The starting design is a 91-residue minibinder that lays its first and third helices against a lipoyl-binding domain-containing protein from Carnobacteriaceae.

Target: MTIRYSDNGLWVQKAGNEYTLGLSIKGQDDLGEVMFVDLTDTAATIEKNETLIGVEAAKAVTELTAPFAGKLVRKNEGLSENPEALNSTNYSENWIAVLSNVDETEFNALSEKEPQIG

Starting binder: SELSEEEKREKYFKKGIILLNVLGLLEDYEGDENVKEFKKLIFEFIEDPENKEIQEKLKEIVKRLWPILRRVFKKRLREQRREEEGGRRNR

Predicted complex (target, then binder):
Amino acid sequence: MTIRYSDNGLWVQKAGNEYTLGLSIKGQDDLGEVMFVDLTDTAATIEKNETLIGVEAAKAVTELTAPFAGKLVRKNEGLSENPEALNSTNYSENWIAVLSNVDETEFNALSEKEPQIG
Amino acid sequence: SELSEEEKREKYFKKGIILLNVLGLLEDYEGDENVKEFKKLIFEFIEDPENKEIQEKLKEIVKRLWPILRRVFKKRLREQRREEEGGRRNR
């Protein structure tokens, strides 16, 4: 499995034709403790730079955008009732969405280097 | 149990901080009855974080507050856009 990182604080894990996106350690550091998420309007087909999830956290209020286009396979529905899962360092808890139909060259353009903190 | 005692203490401490920060975001809604109840429940949670009844009440009140929380979120995003527009286009 291959993991890369977007500039806006997401980890991206490629497994076959599916790409899982979640909140990286850098994303967590930038946002602070997550208090509220809005997954209400996540589209079935997501364009590059389209809003993936709205996040209100201790240090920031922002929309995290998709680093590449794709088809939404599933989203972490539990985040609406338990937004603190995004504060976990466990990738099985802090994931946001799984996309398919991703242009692999867009994934390959993401950083292989884990984001710096601090 | 799946969590160590240390992991549980850290979880509850962080939860308390998060709840206080959420309450801070609701400053303009202090008169709302659900916001008042939320504040009361936060302090009860801080005093007794392992109390399942308090934890469940907090989940329920947050669900009731969701429309206000979303309104605050959208307002803050809109304010952020205005700052970006005001800084760029006046040239």

From helix 1, I18, V22 and L25 gather around the target's M35, and K15 pairs with its E84. From helix 3, W66, L69, R70 and F73 surround the target's F36, with F73 and L77 reaching across the neighbouring strands. The site is edged with acidic residues, which the binder meets with K63, R70, R76 and R81. All structures here are computer models, and every effect on binding is predicted from them rather than measured.

The first variant combines I18L and V22I, and is predicted to bind better than the starting design. Both positions stay against the target's M35, while residue 18 exchanges its contact with E33 for one with E84. The new shapes may fit more snugly around the methionine, though neither replacement is tested alone. This becomes the baseline, the best design so far, on which further variants are built.

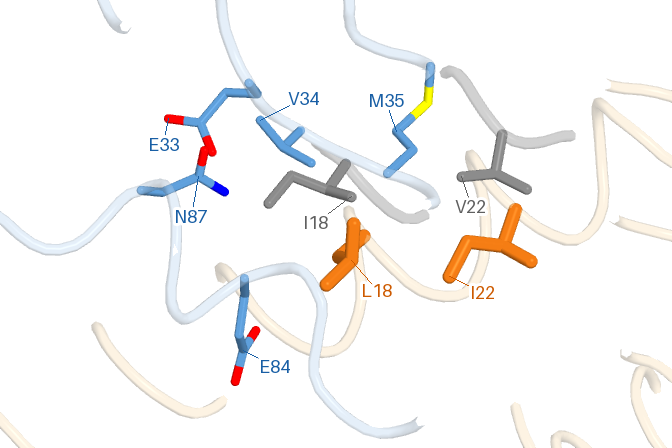
I18L and V22I near target E33, M35 and E84, with old side chains in gray, new ones in orange and target residues in blue. Only one of the repeated predictions is pictured each time, with dashes for its possible hydrogen bonds; the text goes by what most predictions agree on, which may be fewer bonds.

In the model, Q80Y appears to leave the binder far worse at binding the target. Glutamine and tyrosine alike only graze the target's V61. A salt bridge from binder K74 to target D41 disappears, but the local contacts do not explain so large a drop.

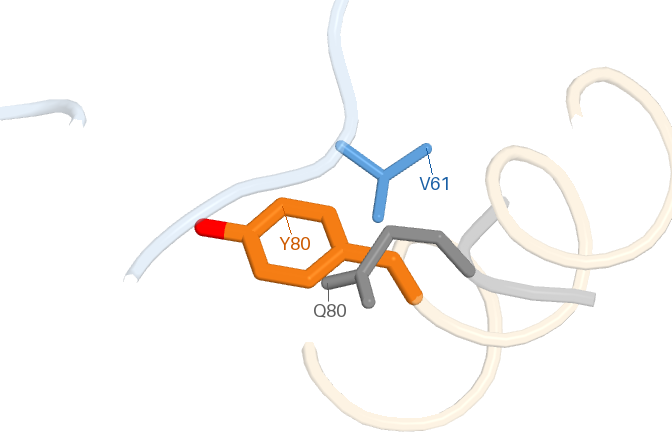
Q80Y beside target V61.

The variant carrying R81Q and E85G falls far below the baseline in predicted binding. R81 had formed a salt bridge with the target's E63, whereas E85 had no lasting contact, and the binder can no longer be placed reliably. Losing the charge pair could be responsible, as could a glycine loosening the helix.

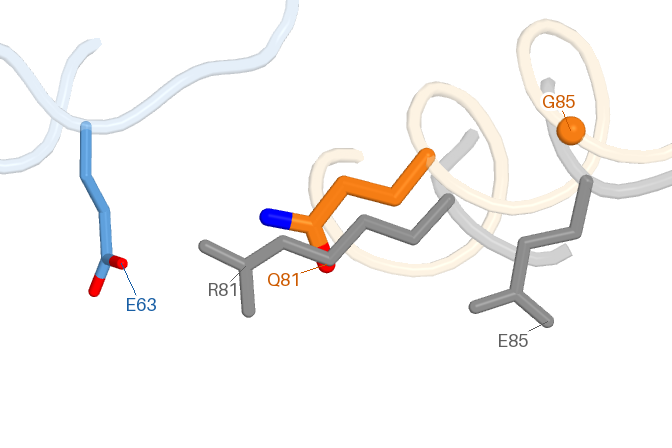
R81Q and E85G, overlaid on the earlier pose, with target E63.

Against the baseline, N21S with R76V is predicted to bind far worse. N21 had rested on the target's M35 and R76 had paired with its E56. The model finds no convincing arrangement for the variant, perhaps because serine has less reach and valine has no charge to offer the glutamate.

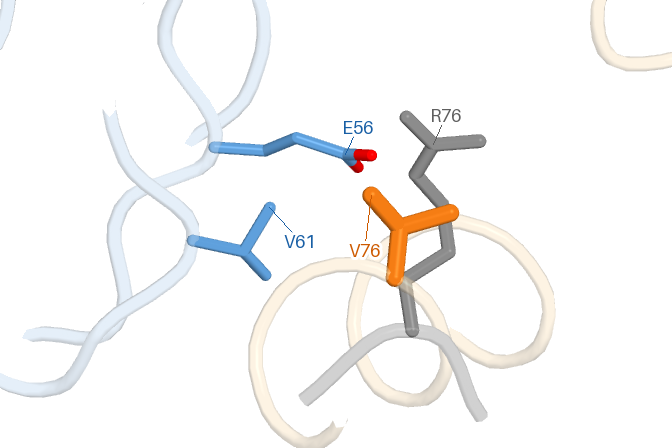
R76V, overlaid on the earlier pose, with target E56 and V61.

R70I appears to make the modelled binding much poorer. The arginine had lain against the target's F36, formed salt bridges with D38 and D41, and hydrogen-bonded to T40. Isoleucine can supply none of those polar interactions, which probably explains why the docking becomes uncertain.

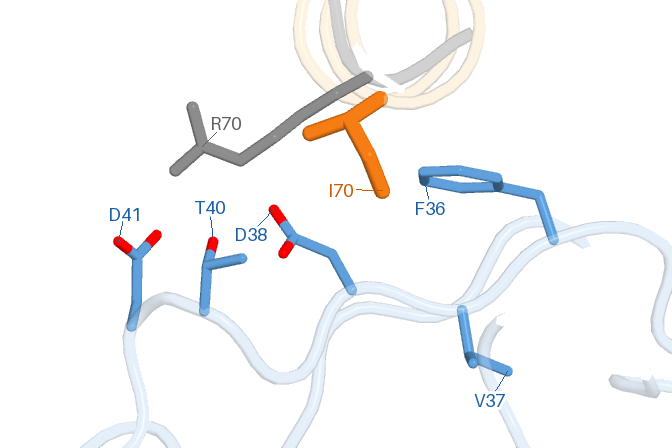
R70I, overlaid on the earlier pose, with target F36, D38, T40 and D41.

With K15L and R81E, the binder is expected to underperform the baseline by a wide margin. The original residues paired with the target's E84 and E63 respectively, and no trustworthy pose remains without them. One replacement removes a positive charge and the other reverses one, so either could hurt on this acidic surface.

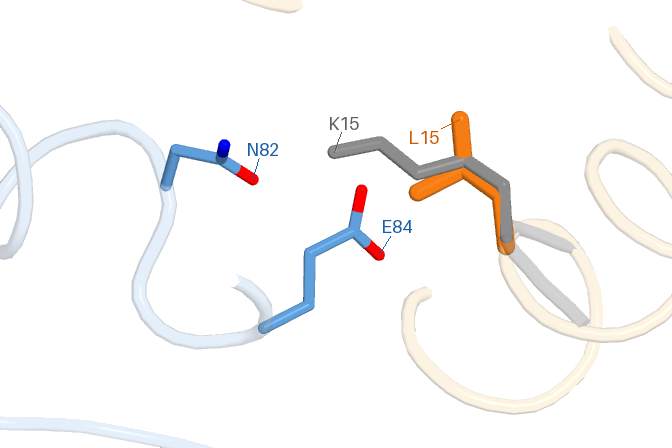
K15L, overlaid on the earlier pose, with target N82 and E84.

Compared with the baseline, F73Y is computed to bind far worse. F73 sits in the middle of the interface, against the target's F36, D38, G54, V55, E56 and V61. Tyrosine adds only a hydroxyl, yet the binder's position becomes ill defined, suggesting that this spot lacks room or a partner for a polar tip.

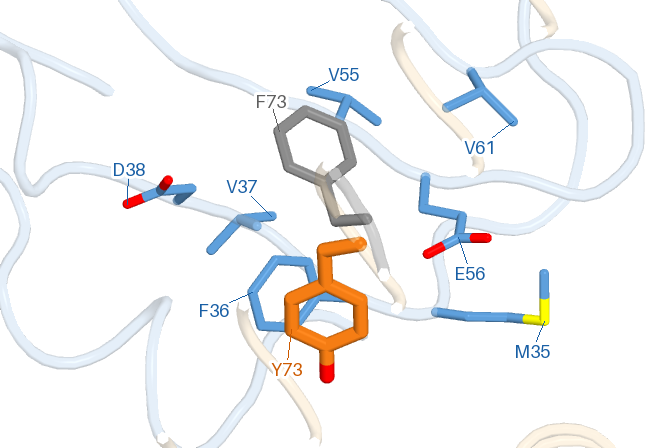
F73Y, overlaid on the earlier pose, with target F36, D38, V55, E56 and V61.

According to the model, W66S leaves the binder much less able to bind. The tryptophan had leaned on the target's F36, and the serine variant has no dependable placement. Serine is probably too small and polar to cover that ring, and it also favors a helix less.

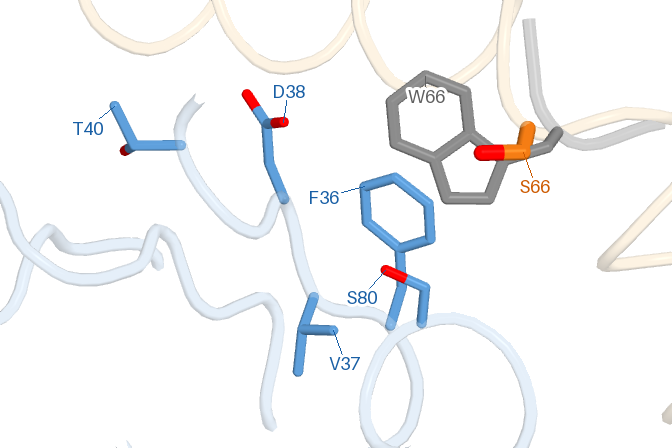
W66S near target F36, D38 and S80.

A binder bearing I22Y and L77F trails the baseline badly in predicted binding. I22 had touched the target's M35, and L77 had lain along V61, T62 and E63. The model cannot settle on a complex, possibly because one or both rings are too bulky for spaces that suited aliphatic side chains.

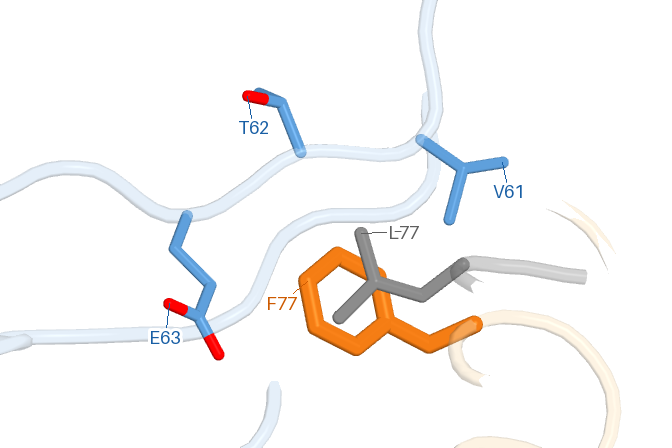
L77F beside target V61, T62 and E63.

Relative to the baseline, L25M plus R76D is expected to bind far worse. Both original residues met the target's E56, L25 by packing and R76 through a salt bridge. The variant's pose is unresolved; repulsion between aspartate and E56 is a plausible cause, though the methionine may contribute.

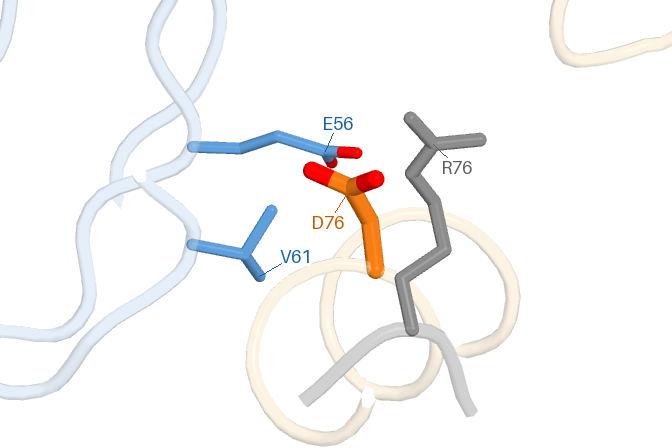
R76D, overlaid on the earlier pose, with target E56 and V61.

In the model, W66L appears to make the binder better at binding the target. Where tryptophan touched the target's F36, leucine touches S80. Elsewhere, binder N21 gains a hydrogen bond to target E33, and binder K74 loses its salt bridge to D41. Taken with the serine result, this suggests that position 66 needs some hydrophobic bulk but not a large ring. W66L joins the baseline.

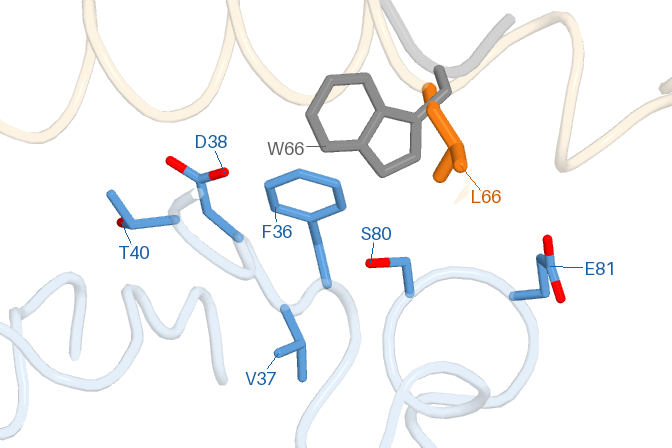
W66L near target F36, S80 and E81.

The variant with L69N and F73H is predicted to fall well short of this baseline. L69 and F73 had both pressed against the target's F36, and the binder now lacks a credible pose. Making both more polar probably weakens the hydrophobic centre of the interface, although their shares cannot be separated.

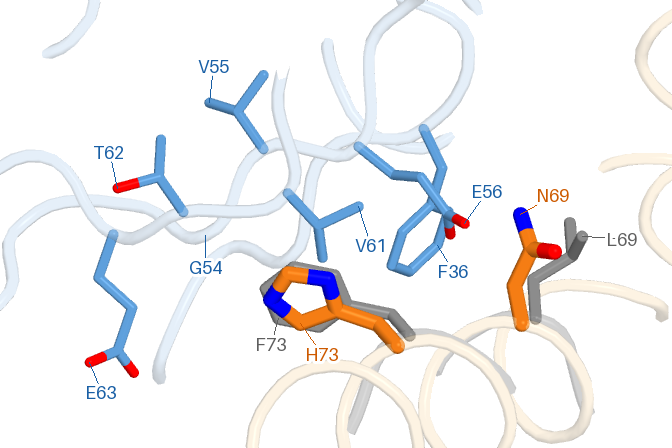
L69N and F73H, overlaid on the earlier pose, with target F36, G54, E56 and V61.

Versus the baseline, V62Y with R91Q is predicted to bind better. V62 only brushed the target's S80 and E81, whereas Y62 lies against E81 and P83 and hydrogen-bonds to the backbone of M35. Binder L66 also picks up target F36, while L18 loses E33 and N21 loses both E33 and M35. Residue 91, in a loop, makes no persistent contact in either form, so the tyrosine is the likelier contributor, though it is not tested alone. Both replacements are kept.

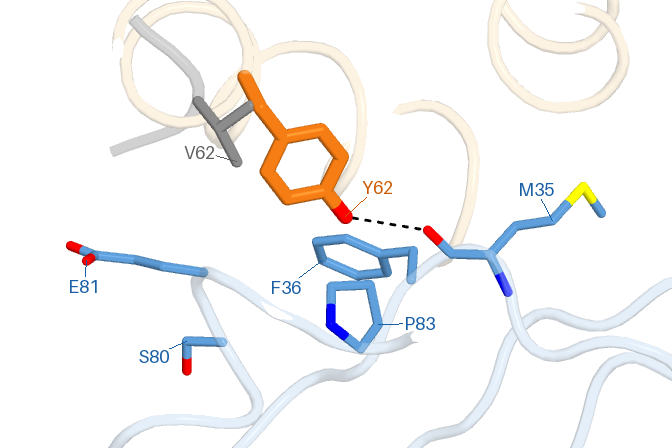
V62Y with target M35, S80, E81 and P83.

L69S appears to leave the modelled binder far worse at engaging the target. The leucine had helped cover the target's F36, and with serine the docking is unreliable. As a single replacement, it argues that a small polar side chain is inadequate beside that ring.

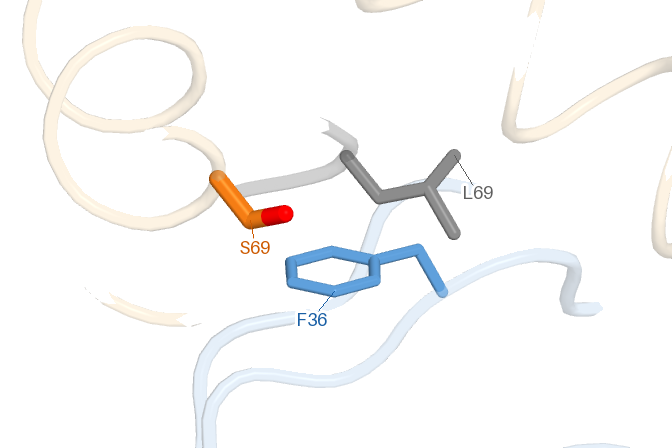
L69S beside target F36.

Carrying L18Y and R81K, the binder outperforms the baseline in computed binding. Y18 keeps leucine's contacts with the target's M35 and E84, adds E33 and V34, and hydrogen-bonds to the V34 backbone. K81 preserves the salt bridge to target E63. The added contacts offer a reasonable explanation, but a contribution from lysine cannot be excluded. Both pass into the baseline.

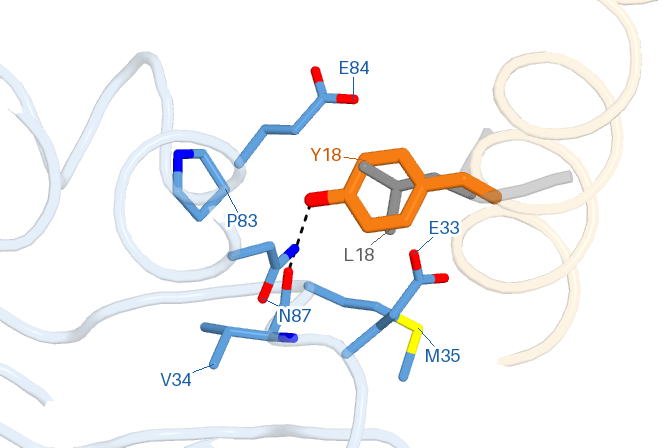
L18Y with target E33, V34, M35 and E84.

Set against the baseline, Y62L with L69N is predicted to bind worse. L62 has no stable target contact, giving up the tyrosine's packing and its hydrogen bond to the M35 backbone. N69 still touches the target's F36, although binder L66 no longer does. Asparagine at 69 is thus compatible with a docked complex here, and the decline may reflect the missing tyrosine, poorer cover of F36, or both.

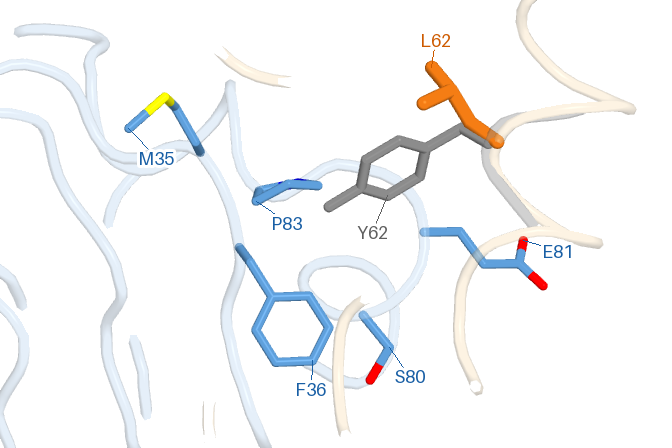
Y62L with target M35, E81 and P83.

In the model, F73L appears to weaken binding greatly. Leucine retains the target's F36, D38, G54 and E56 and adds V37, but loses V55 and V61. Other contacts shift too: binder Y18 moves its hydrogen bond from the V34 backbone to that of M35, L25 leaves M35, and N21 and R70 gain packing on target M35 and T40 respectively. Leucine seems unable to span the strands as the flat phenyl ring does.

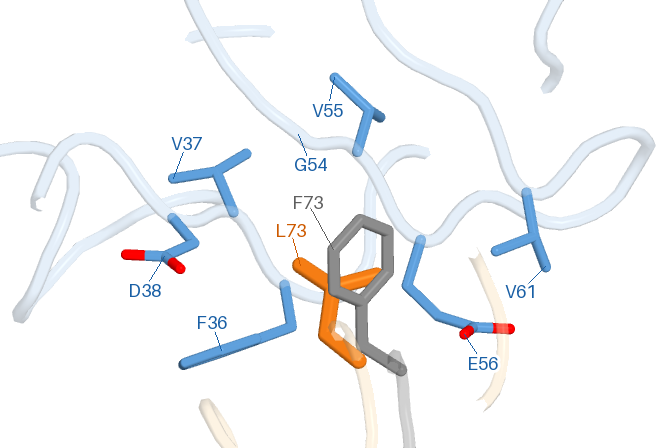
F73L with target F36, V37, G54, V55, E56 and V61.

The best design overall therefore carries I18Y, V22I, V62Y, W66L, R81K and R91Q relative to the start. It is predicted to bind far better than the starting design, and its interface is modelled with confidence.

Final binder: SELSEEEKREKYFKKGIYLLNILGLLEDYEGDENVKEFKKLIFEFIEDPENKEIQEKLKEIYKRLLPILRRVFKKRLREQKREEEGGRRNQ

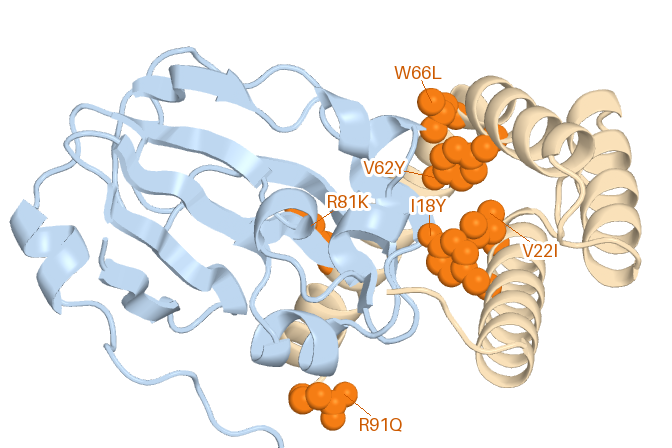
The final complex, with the target in pale blue, the binder in pale orange and side chains that differ from the start as orange spheres.

For this target, the predictions favor a hydrophobic centre over M35, F36 and the adjacent strands. On the binder, that means phenylalanine at 73, where neither tyrosine nor leucine substitutes, supported by aliphatic side chains at 22, 25, 66, 69 and 77. They also favor designs with tyrosines at 18 and 62, which combine packing with hydrogen bonds to the target backbone at V34 and M35.

Around that centre, the favored designs keep positive charges at binder positions 15, 63, 70, 76 and 81, facing the target's E84, E81, D38, E56 and E63 respectively. The predictions argue against serine at 66 or 69, isoleucine at 70 and tyrosine at 80. On the weaker evidence of paired replacements, they also discourage aromatic rings at 22 and 77, and neutral or acidic residues in place of the charges at 15, 76 and 81.